# Side-chain swaps in a minibinder against a bacterial YcgN family cysteine cluster protein

The binder covers a strand of the target, a bacterial YcgN family cysteine cluster protein, together with nearby loops and a short helical stretch. This surface mixes acidic side chains with aromatic and aliphatic patches. All structures and outcomes described here are computed predictions, and none comes from an experiment.

Target sequence: MSPPCGHNPRVKFWELPIESLTAQEWELLCDHCGRCCLKKLEDEDTGEIGWTRVICRYHERESGRCGCYAERTVKVPDCIDVRQMSLADARWMPATCAYRLRFEGNPLPQWHPLLTGSNTALQQAGIQVDKRALSEEYVHPLGYHEHVIRWVNS

Starting binder, 64 residues: QWVYYFPGFSYRVLRAFLEALYKLGYSRDEMFELLREFVRMKYNGAEINDDVAKDFVDRVLARQ

Structure prediction before any mutation:
């Protein structure tokens, strides 16, 4: 009758197997870097992912969060829902993404807000998207190739 | 060449689908509409951008 408190995150839950995390713990893993909101291209021959500086219109620059998070898969058909996606194809996830790192059995990066207590180290490491991103509202999808960047990798 | 990335689909899957339609004798317009329907069925009503869909079809036709 006394299960672990389901509404409080467990101590160092980010070290637990990712499949065992509660919904609350899962959501806390996100570092809010905004990289997954960047539009992506695929090389038609190799399958390599080209990351662009074009960002989802619902990404809120001031908060670093999604403005329609609860409805994102309805409002944004190409939105990545990590919980619903197969881990077999990690190419659509940024290399620094906490969800990818934990699925692969790797520790969180030392700049991660869960380890440092704030987003300061994340910002200093240049991980967070910011003014470099351009809203998708100003770029036609067939024009994304003109906006490929090098500072985000799979 | 860079093509639009649609999460959950590799471009190779979409290309193979379109190549099969071409071999069955479907027209450009039919391939376009069938691709749109395929995406809607897979993603519960999701809409691929029309110009992206035409780009996929035209890339396949250009390789024939």
């Amino acid at each position: 009758m006394s299960p672990p408190c389901g509404h409080n995150p467990r101590v160092k839950f980010w070290e637990l197997p990712i499949e065992s995390l509660t919904a609350q713990e899962w959501e806390l893993l996100c570092d809010h870097c905004g990289r997954c909101c960047l539009k992506k291209l695929e090389d038609e021959d190799t399958g390599e992912i080209g990351w662009t500086r074009v960002i989802c219109r619902y990404h809120e620059r001031e908060s670093g969060r999604c403005g329609c998070y609860a409805e994102r898969t309805v409002k944004v058909p190409d939105c990545i829902d990590v919980r619903q996606m197969s881990l077999a194809d990690a190419r659509w996830m940024p290399a620094t993404c906490a969800y990818r790192l934990r699925f692969e059995g790797n520790p969180l990066p030392q700049w991660h807000p869960l380890l440092t207590g704030s987003n300061t180290a994340l910002q200093q490491a240049g991980i967070q998207v910011d003014k470099r991103a351009l809203s998708e509202e100003y770029v036609h999808p067939l024009g994304y190739h003109e906006h490929v960047i090098r500072w985000v990798n799979s | 060449q860079w093509v639009y990335y649609f999460p959950g689909f590799s471009y190779r899957v979409l290309r193979a689908f379109l190549e099969a339609l071409y071999k069955l004798g479907y027209s450009r317009d039919e391939m376009f509409e069938l691709l749109r329907e395929f995406v809607r069925m897979k993603y519960n009503g999701a809409e691929i951008n029309d110009d992206v869909a035409k780009d996929f079809v035209d890339r396949v036709l250009a390789r024939q």

The binder's first five residues run along target Lys40 to Glu44, paired through backbone hydrogen bonds, while its third helix lies near target His140 and Leu142. Each variant is made from, and compared with, the current lead, meaning the best design so far. Residues belong to the binder unless marked as the target's.

1. Tyrosine 5 to phenylalanine is paired with aspartate 55 to isoleucine. Tyr5 shares a backbone hydrogen bond with target Lys40 and rests against target Leu41, Glu42, Ile49 and Trp92; Asp55 touches target Leu142. The predicted verdict is strongly detrimental. Ile55 keeps its contact, but Phe5 retains only target Trp92. The hydroxyl may help seat the ring, although either swap could contribute.

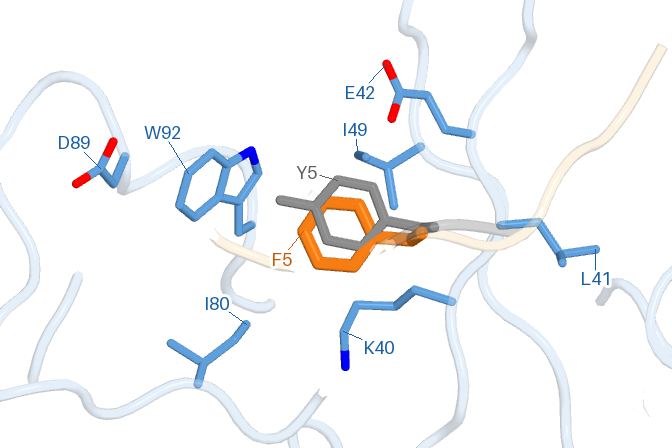
Tyrosine 5 (gray) to phenylalanine (orange), with target residues including Lys40 and Trp92 in blue. These views use one predicted model apiece and draw its polar contacts as dashes; the text counts only contacts that most of the models share.

2. Tyrosine 5, serine 10 and arginine 15 all change to glutamine. Tyr5 lies along the target strand, Ser10 grazes target Glu42, and Arg15 grazes target Glu44 and Asp45. Taken together, the swaps appear to disfavor predicted binding. Gln5 holds only target Trp92, and Arg12 loses its hydrogen bond to target Asp45. A flexible amide probably cannot replace the ring's broad surface.

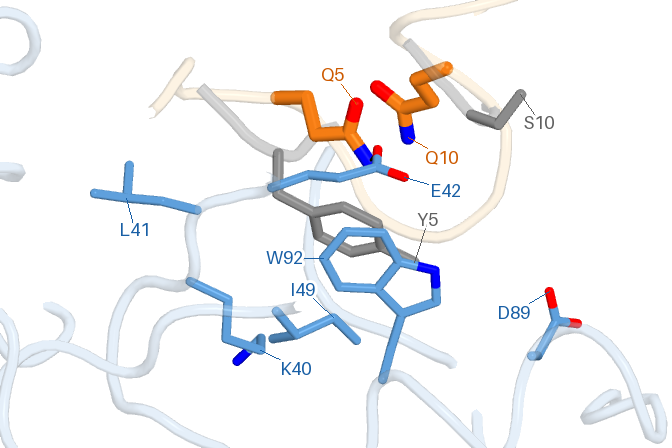
Tyrosine 5 and serine 10 to glutamine, with target Lys40, Glu42 and Trp92.

3. Valine 3 to lysine alters a strand residue touching target Glu42 and Glu44. As far as modelled binding goes, the swap is detrimental. Lys3 keeps the backbone bond to target Glu42 but no longer packs against it, and Tyr5 loses its bond to target Lys40. Compact shape seems to matter more here than complementary charge.

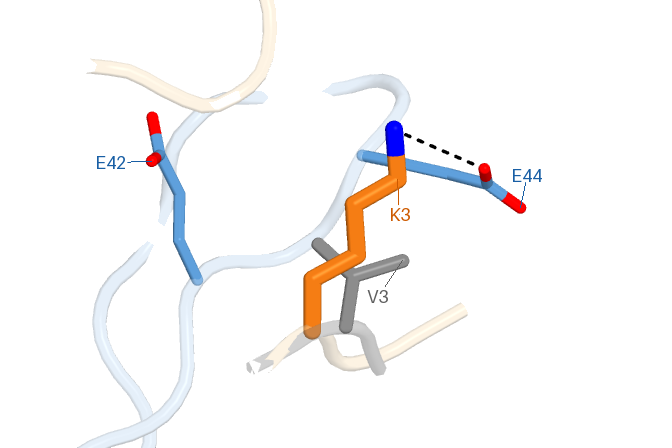
Valine 3 to lysine, with target Glu42 and Glu44.

4. Proline 7 to asparagine changes a loop residue resting on target Asp78. The swap leaves predicted binding about the same and is not kept. Asn7 hydrogen-bonds to the backbone of target Pro77, while Tyr5 leaves target Glu42 and Ile49, so gains and losses may cancel.

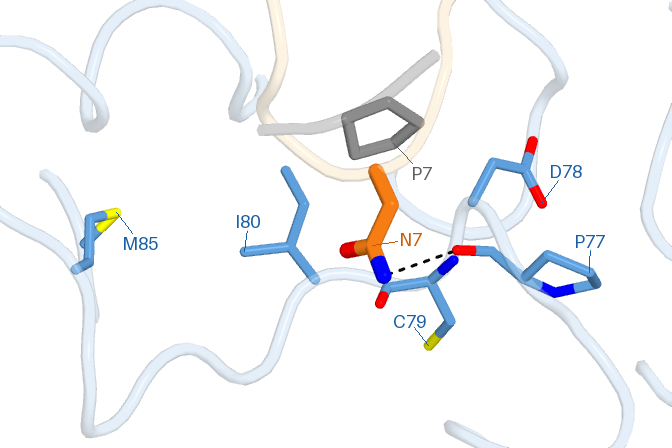
Proline 7 to asparagine, with target Pro77, Asp78 and Ile80.

5. This variant combines glycine 8 to leucine, aspartate 51 to proline and arginine 59 to glutamate. Gly8 skims target Met85, Asp51 hydrogen-bonds to target His140, and Arg59 forms a salt bridge with target Glu44. The variant is predicted to bind far less tightly than the current lead and cannot be placed reliably on the target. A proline within a helix and a charge reversal facing an acid are both plausible causes.

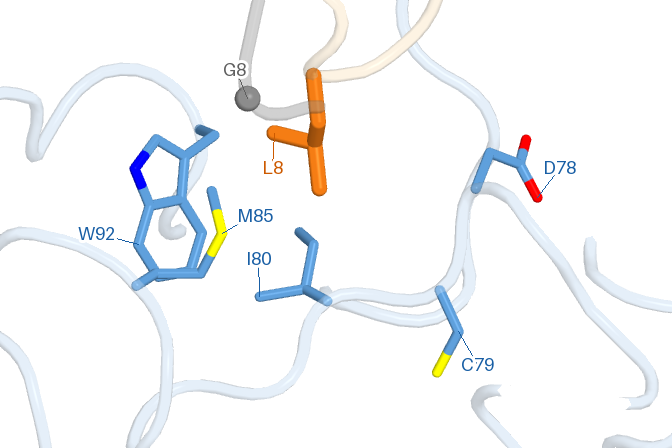
Glycine 8 to leucine, overlaid on the earlier design's pose, with target Ile80, Met85 and Trp92.

6. Glutamate 47 to proline alters a loop residue with no lasting target contact. Its computed effect is favorable, and the variant becomes the current lead. Pro47 only brushes target Pro77, and Arg12 loses its bond to target Asp45, so contacts do not explain the gain. Proline may stiffen the loop, or removing a negative charge may suit this acidic surface.

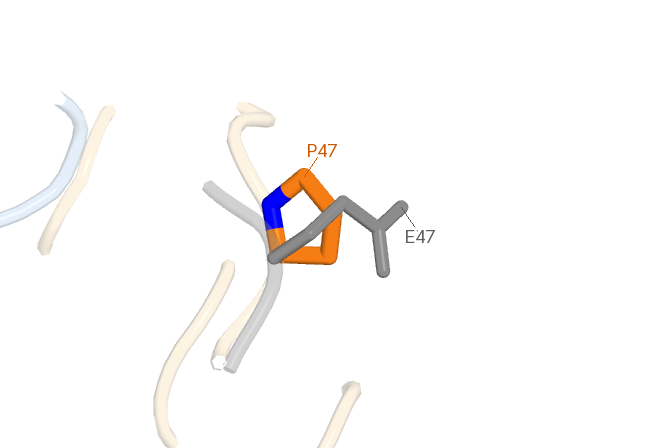
Glutamate 47 to proline, with no target residue near enough to draw.

7. Glutamine 1 to arginine accompanies proline 7 to asparagine. Gln1 pairs with the backbone of target Glu44, and Pro7 now touches target Asp78 and Ile80. The predicted verdict is detrimental. Arg1 keeps the same contacts without adding a salt bridge, while Asn7 loses target Ile80 and makes no hydrogen bond to the target. That uncompensated loss of packing may be the cost.

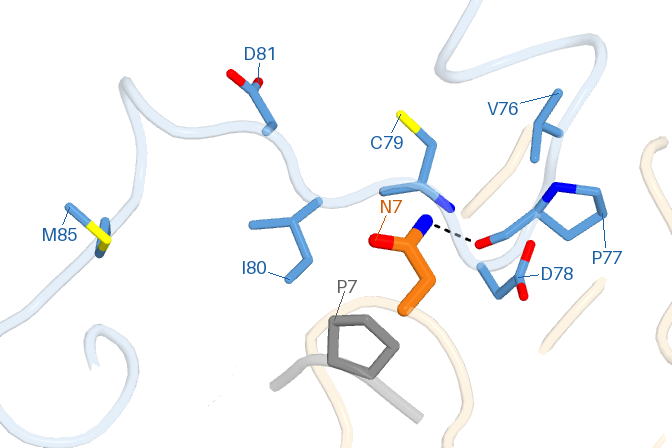
Proline 7 to asparagine, with target Pro77, Asp78 and Ile80.

8. The swaps are glutamine 1 to tryptophan, tyrosine 4 to asparagine and aspartate 51 to leucine. Gln1 contacts target Glu44, Tyr4 bonds to target Asp78 and lies on target Pro141 and Tyr144, and Asp51 bonds to target His140. Together they appear to disfavor modelled binding. Trp1 reaches target His145, but Asn4 has only a bond to the backbone of target Pro141, and Leu51 loses the histidine bond. Tyr5 also loosens, and these losses likely outweigh the new packing.

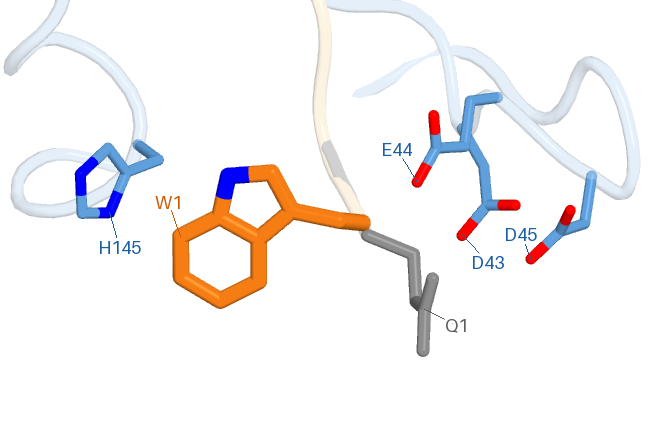
Glutamine 1 to tryptophan, with target Glu44 and His145.

9. Lysine 42 to arginine comes with arginine 59 to leucine. Lys42 has no persistent target contact, whereas Arg59 pairs with target Glu44. As far as predicted binding goes, the pair is strongly detrimental. Neither new residue engages the target. The lost salt bridge is the likelier cause, though it is not isolated.

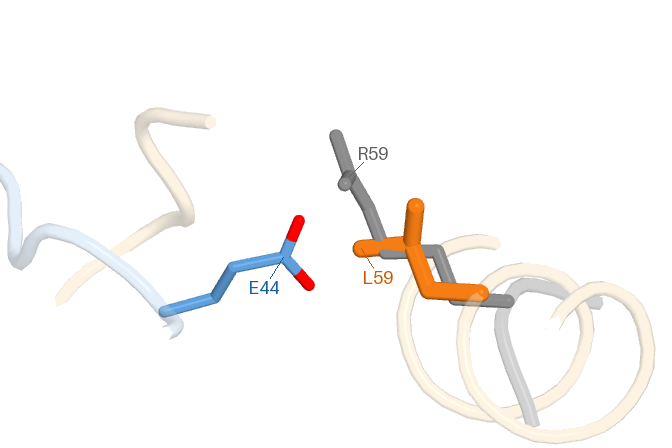
Arginine 59 to leucine, with target Glu44.

10. Glutamine 1 to arginine and proline 7 to asparagine return, joined by phenylalanine 9 to methionine. Gln1 touches target Glu44, Pro7 touches target Asp78 and Ile80, and Phe9 grazes target Glu42 and Arg91. The swaps make predicted binding stronger, and all three enter the current lead. Asn7 now hydrogen-bonds to target Lys40 and Asp78 and nestles against target Ile80 and Trp92, while Ser10, Arg12 and Arg15 gain hydrogen bonds. Only Met9 distinguishes this design from variant 7, so it makes the difference in this setting. Since it hardly meets the target, it probably acts by letting the loop settle differently.

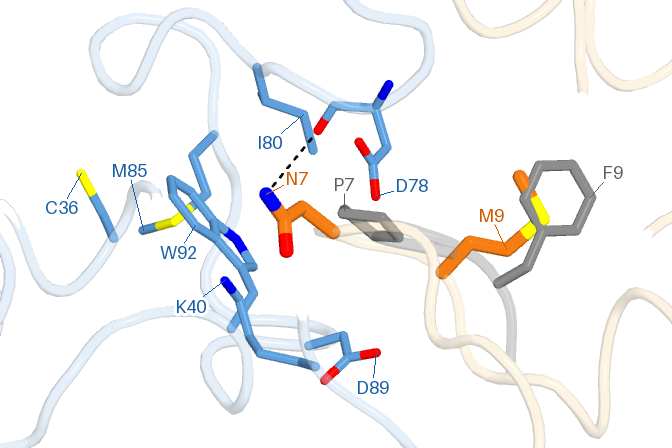
Proline 7 to asparagine and phenylalanine 9 to methionine, with target Lys40, Asp78, Ile80 and Trp92.

11. This variant carries valine 3 to isoleucine, glycine 8 to tryptophan and alanine 46 to isoleucine. Val3 touches target Glu42 and Glu44, Gly8 skims target Ile80, Asp89 and Trp92, and Ala46 touches target Pro77. The modelled complex is far less tight than that of the current lead. Trp8 lies against target Ile80, Trp92 and Met93, but Asn7 loses its bond to target Lys40, and Ile3 and Tyr5 stop packing against target Glu42. The added bulk may displace its neighbors.

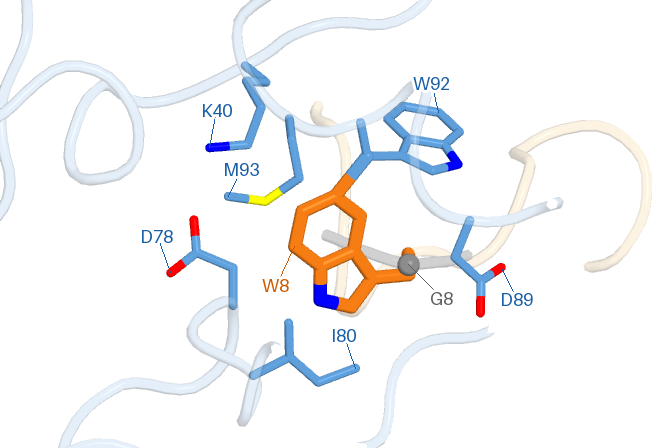
Glycine 8 to tryptophan, with target Ile80, Trp92 and Met93.

12. Asparagine 7 to leucine is paired with serine 10 to valine. Asn7 bonds to target Lys40 and Asp78, and Ser10 to target Glu42. The computed effect is highly unfavorable. Those bonds disappear, Leu7 touches only target Pro77, and Tyr5 loses much of its packing. Nonpolar side chains seem poor partners for these charged residues.

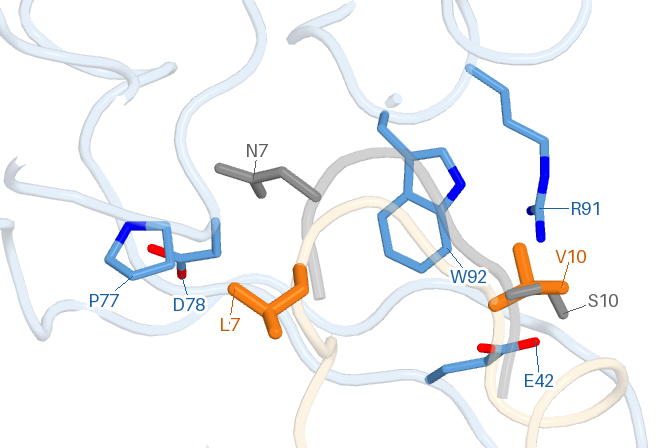
Asparagine 7 to leucine and serine 10 to valine, the old binder overlaid on the new pose, with target Glu42, Pro77 and Asp78.

13. Methionine 41 to glutamate changes a second-helix residue with no regular target contact. The predicted verdict is detrimental. Glu41 also stays clear of the target, so contacts offer no explanation. The new charge might disturb the binder's own packing or repel the acidic surface from a distance.

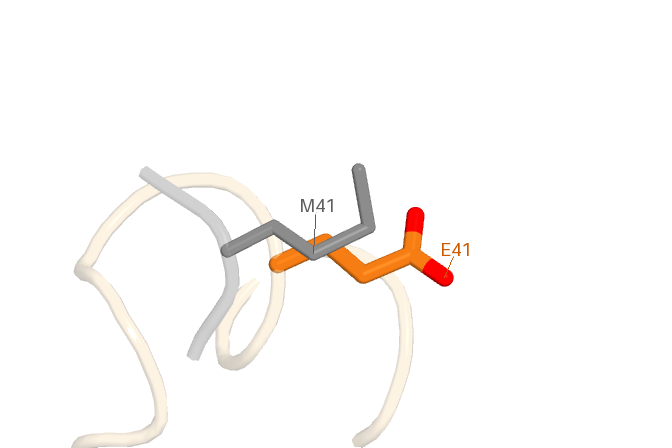
Methionine 41 to glutamate, with no target residue near enough to draw.

14. Tyrosine 5 to isoleucine replaces the ring lying against target Lys40, Leu41, Glu42, Ile49 and Trp92. Taken on its own, the swap appears to disfavor predicted binding strongly. Ile5 keeps only target Glu42 and Trp92, and both it and Asn7 lose their bonds to target Lys40. Phenylalanine and glutamine also lose the backbone bond here, suggesting that the site wants ring and hydroxyl together.

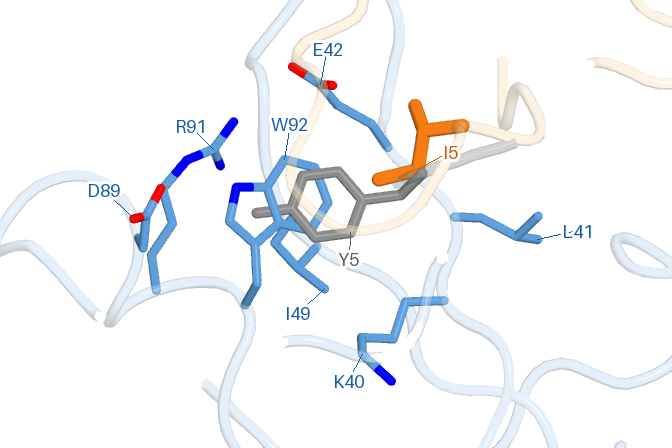
Tyrosine 5 to isoleucine, with target Lys40, Glu42, Ile49 and Trp92.

15. The swaps are phenylalanine 6 to tyrosine, arginine 15 to proline and asparagine 44 to isoleucine. Phe6 touches target Asp78, Arg15 bonds to the backbone of target Glu44, and Asn44 brushes target Thr73 and Val74. As far as computed binding goes, the set is strongly detrimental. Tyr6 shifts to target Tyr144, Pro15 and Ile44 lose contact, and Asn7 loses its bonds to target Asp78. Proline may distort the first helix, or the shifted ring may unsettle the loop.

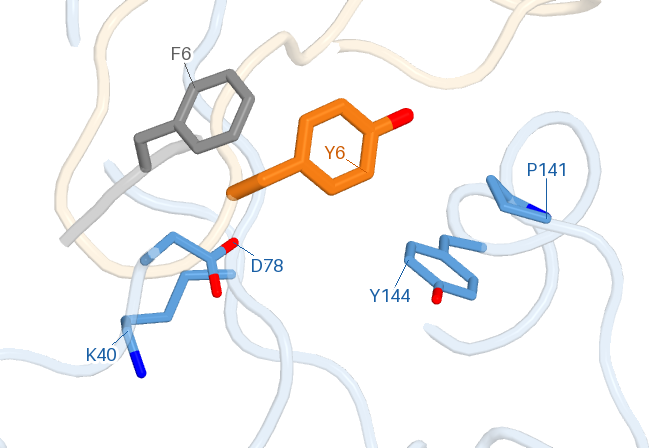
Phenylalanine 6 to tyrosine, with target Asp78, Pro141 and Tyr144.

16. Arginine 36 to lysine accompanies phenylalanine 56 to isoleucine, both at helical positions without sustained target contact. The pair makes predicted binding stronger and joins the current lead. Neither new residue engages the target, and Ser10 and Arg15 lose their bonds to target Glu42 and Glu44, leaving the gain unexplained by contacts. Better packing within the binder is one possibility.

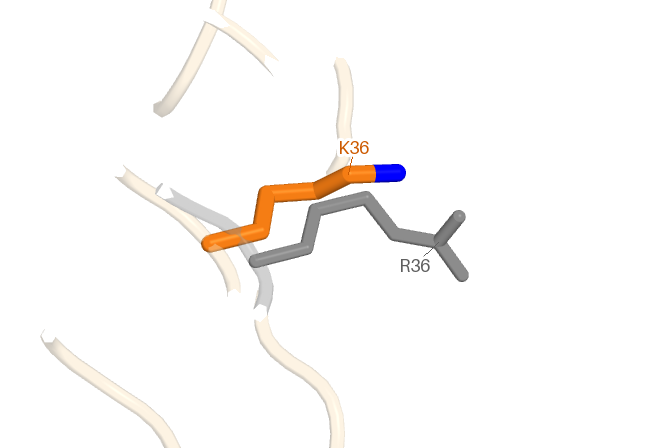
Arginine 36 to lysine, with no target residue near enough to draw.

Variant 16 is the best design overall, with a confidently modelled interface and far better predicted binding than the start. It carries Arg1, Asn7, Met9, Lys36, Pro47 and Ile56.

Final sequence: RWVYYFNGMSYRVLRAFLEALYKLGYSRDEMFELLKEFVRMKYNGAPINDDVAKDIVDRVLARQ

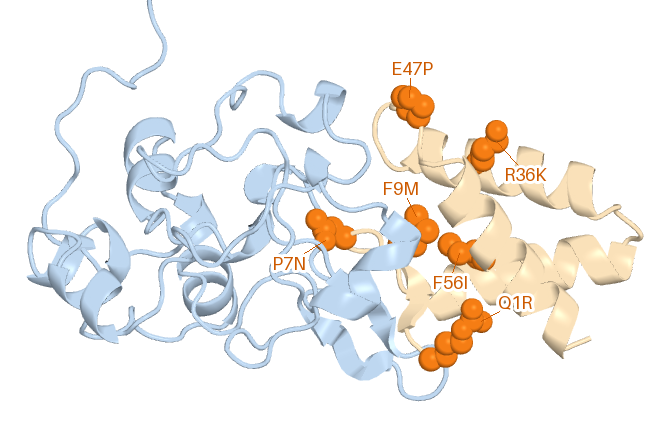
The final complex, with the target pale blue, the binder pale orange and side chains that differ from the start as orange spheres.

The predictions favor a binder that pairs its backbone with target Lys40, Glu42 and Glu44. The clearest side-chain preferences are a compact valine at position 3 and tyrosine at position 5, which in the final model also bonds to target Asp89. Trp2 packs broadly beside them, though it is never varied. The following loop favors a hydrogen-bonding asparagine at position 7 when methionine occupies position 9.

Combined swaps suggest, less firmly, keeping an aromatic Tyr4, a small Gly8, Asp51 facing target His140 and a positive Arg59 facing target Glu44. Outside the main contacts, the predictions favor Pro47, and Lys36 with Ile56. They disfavor lysine at position 3 and glutamate at position 41, as well as variants that put proline in the helices or larger nonpolar side chains at positions 7, 8 and 10.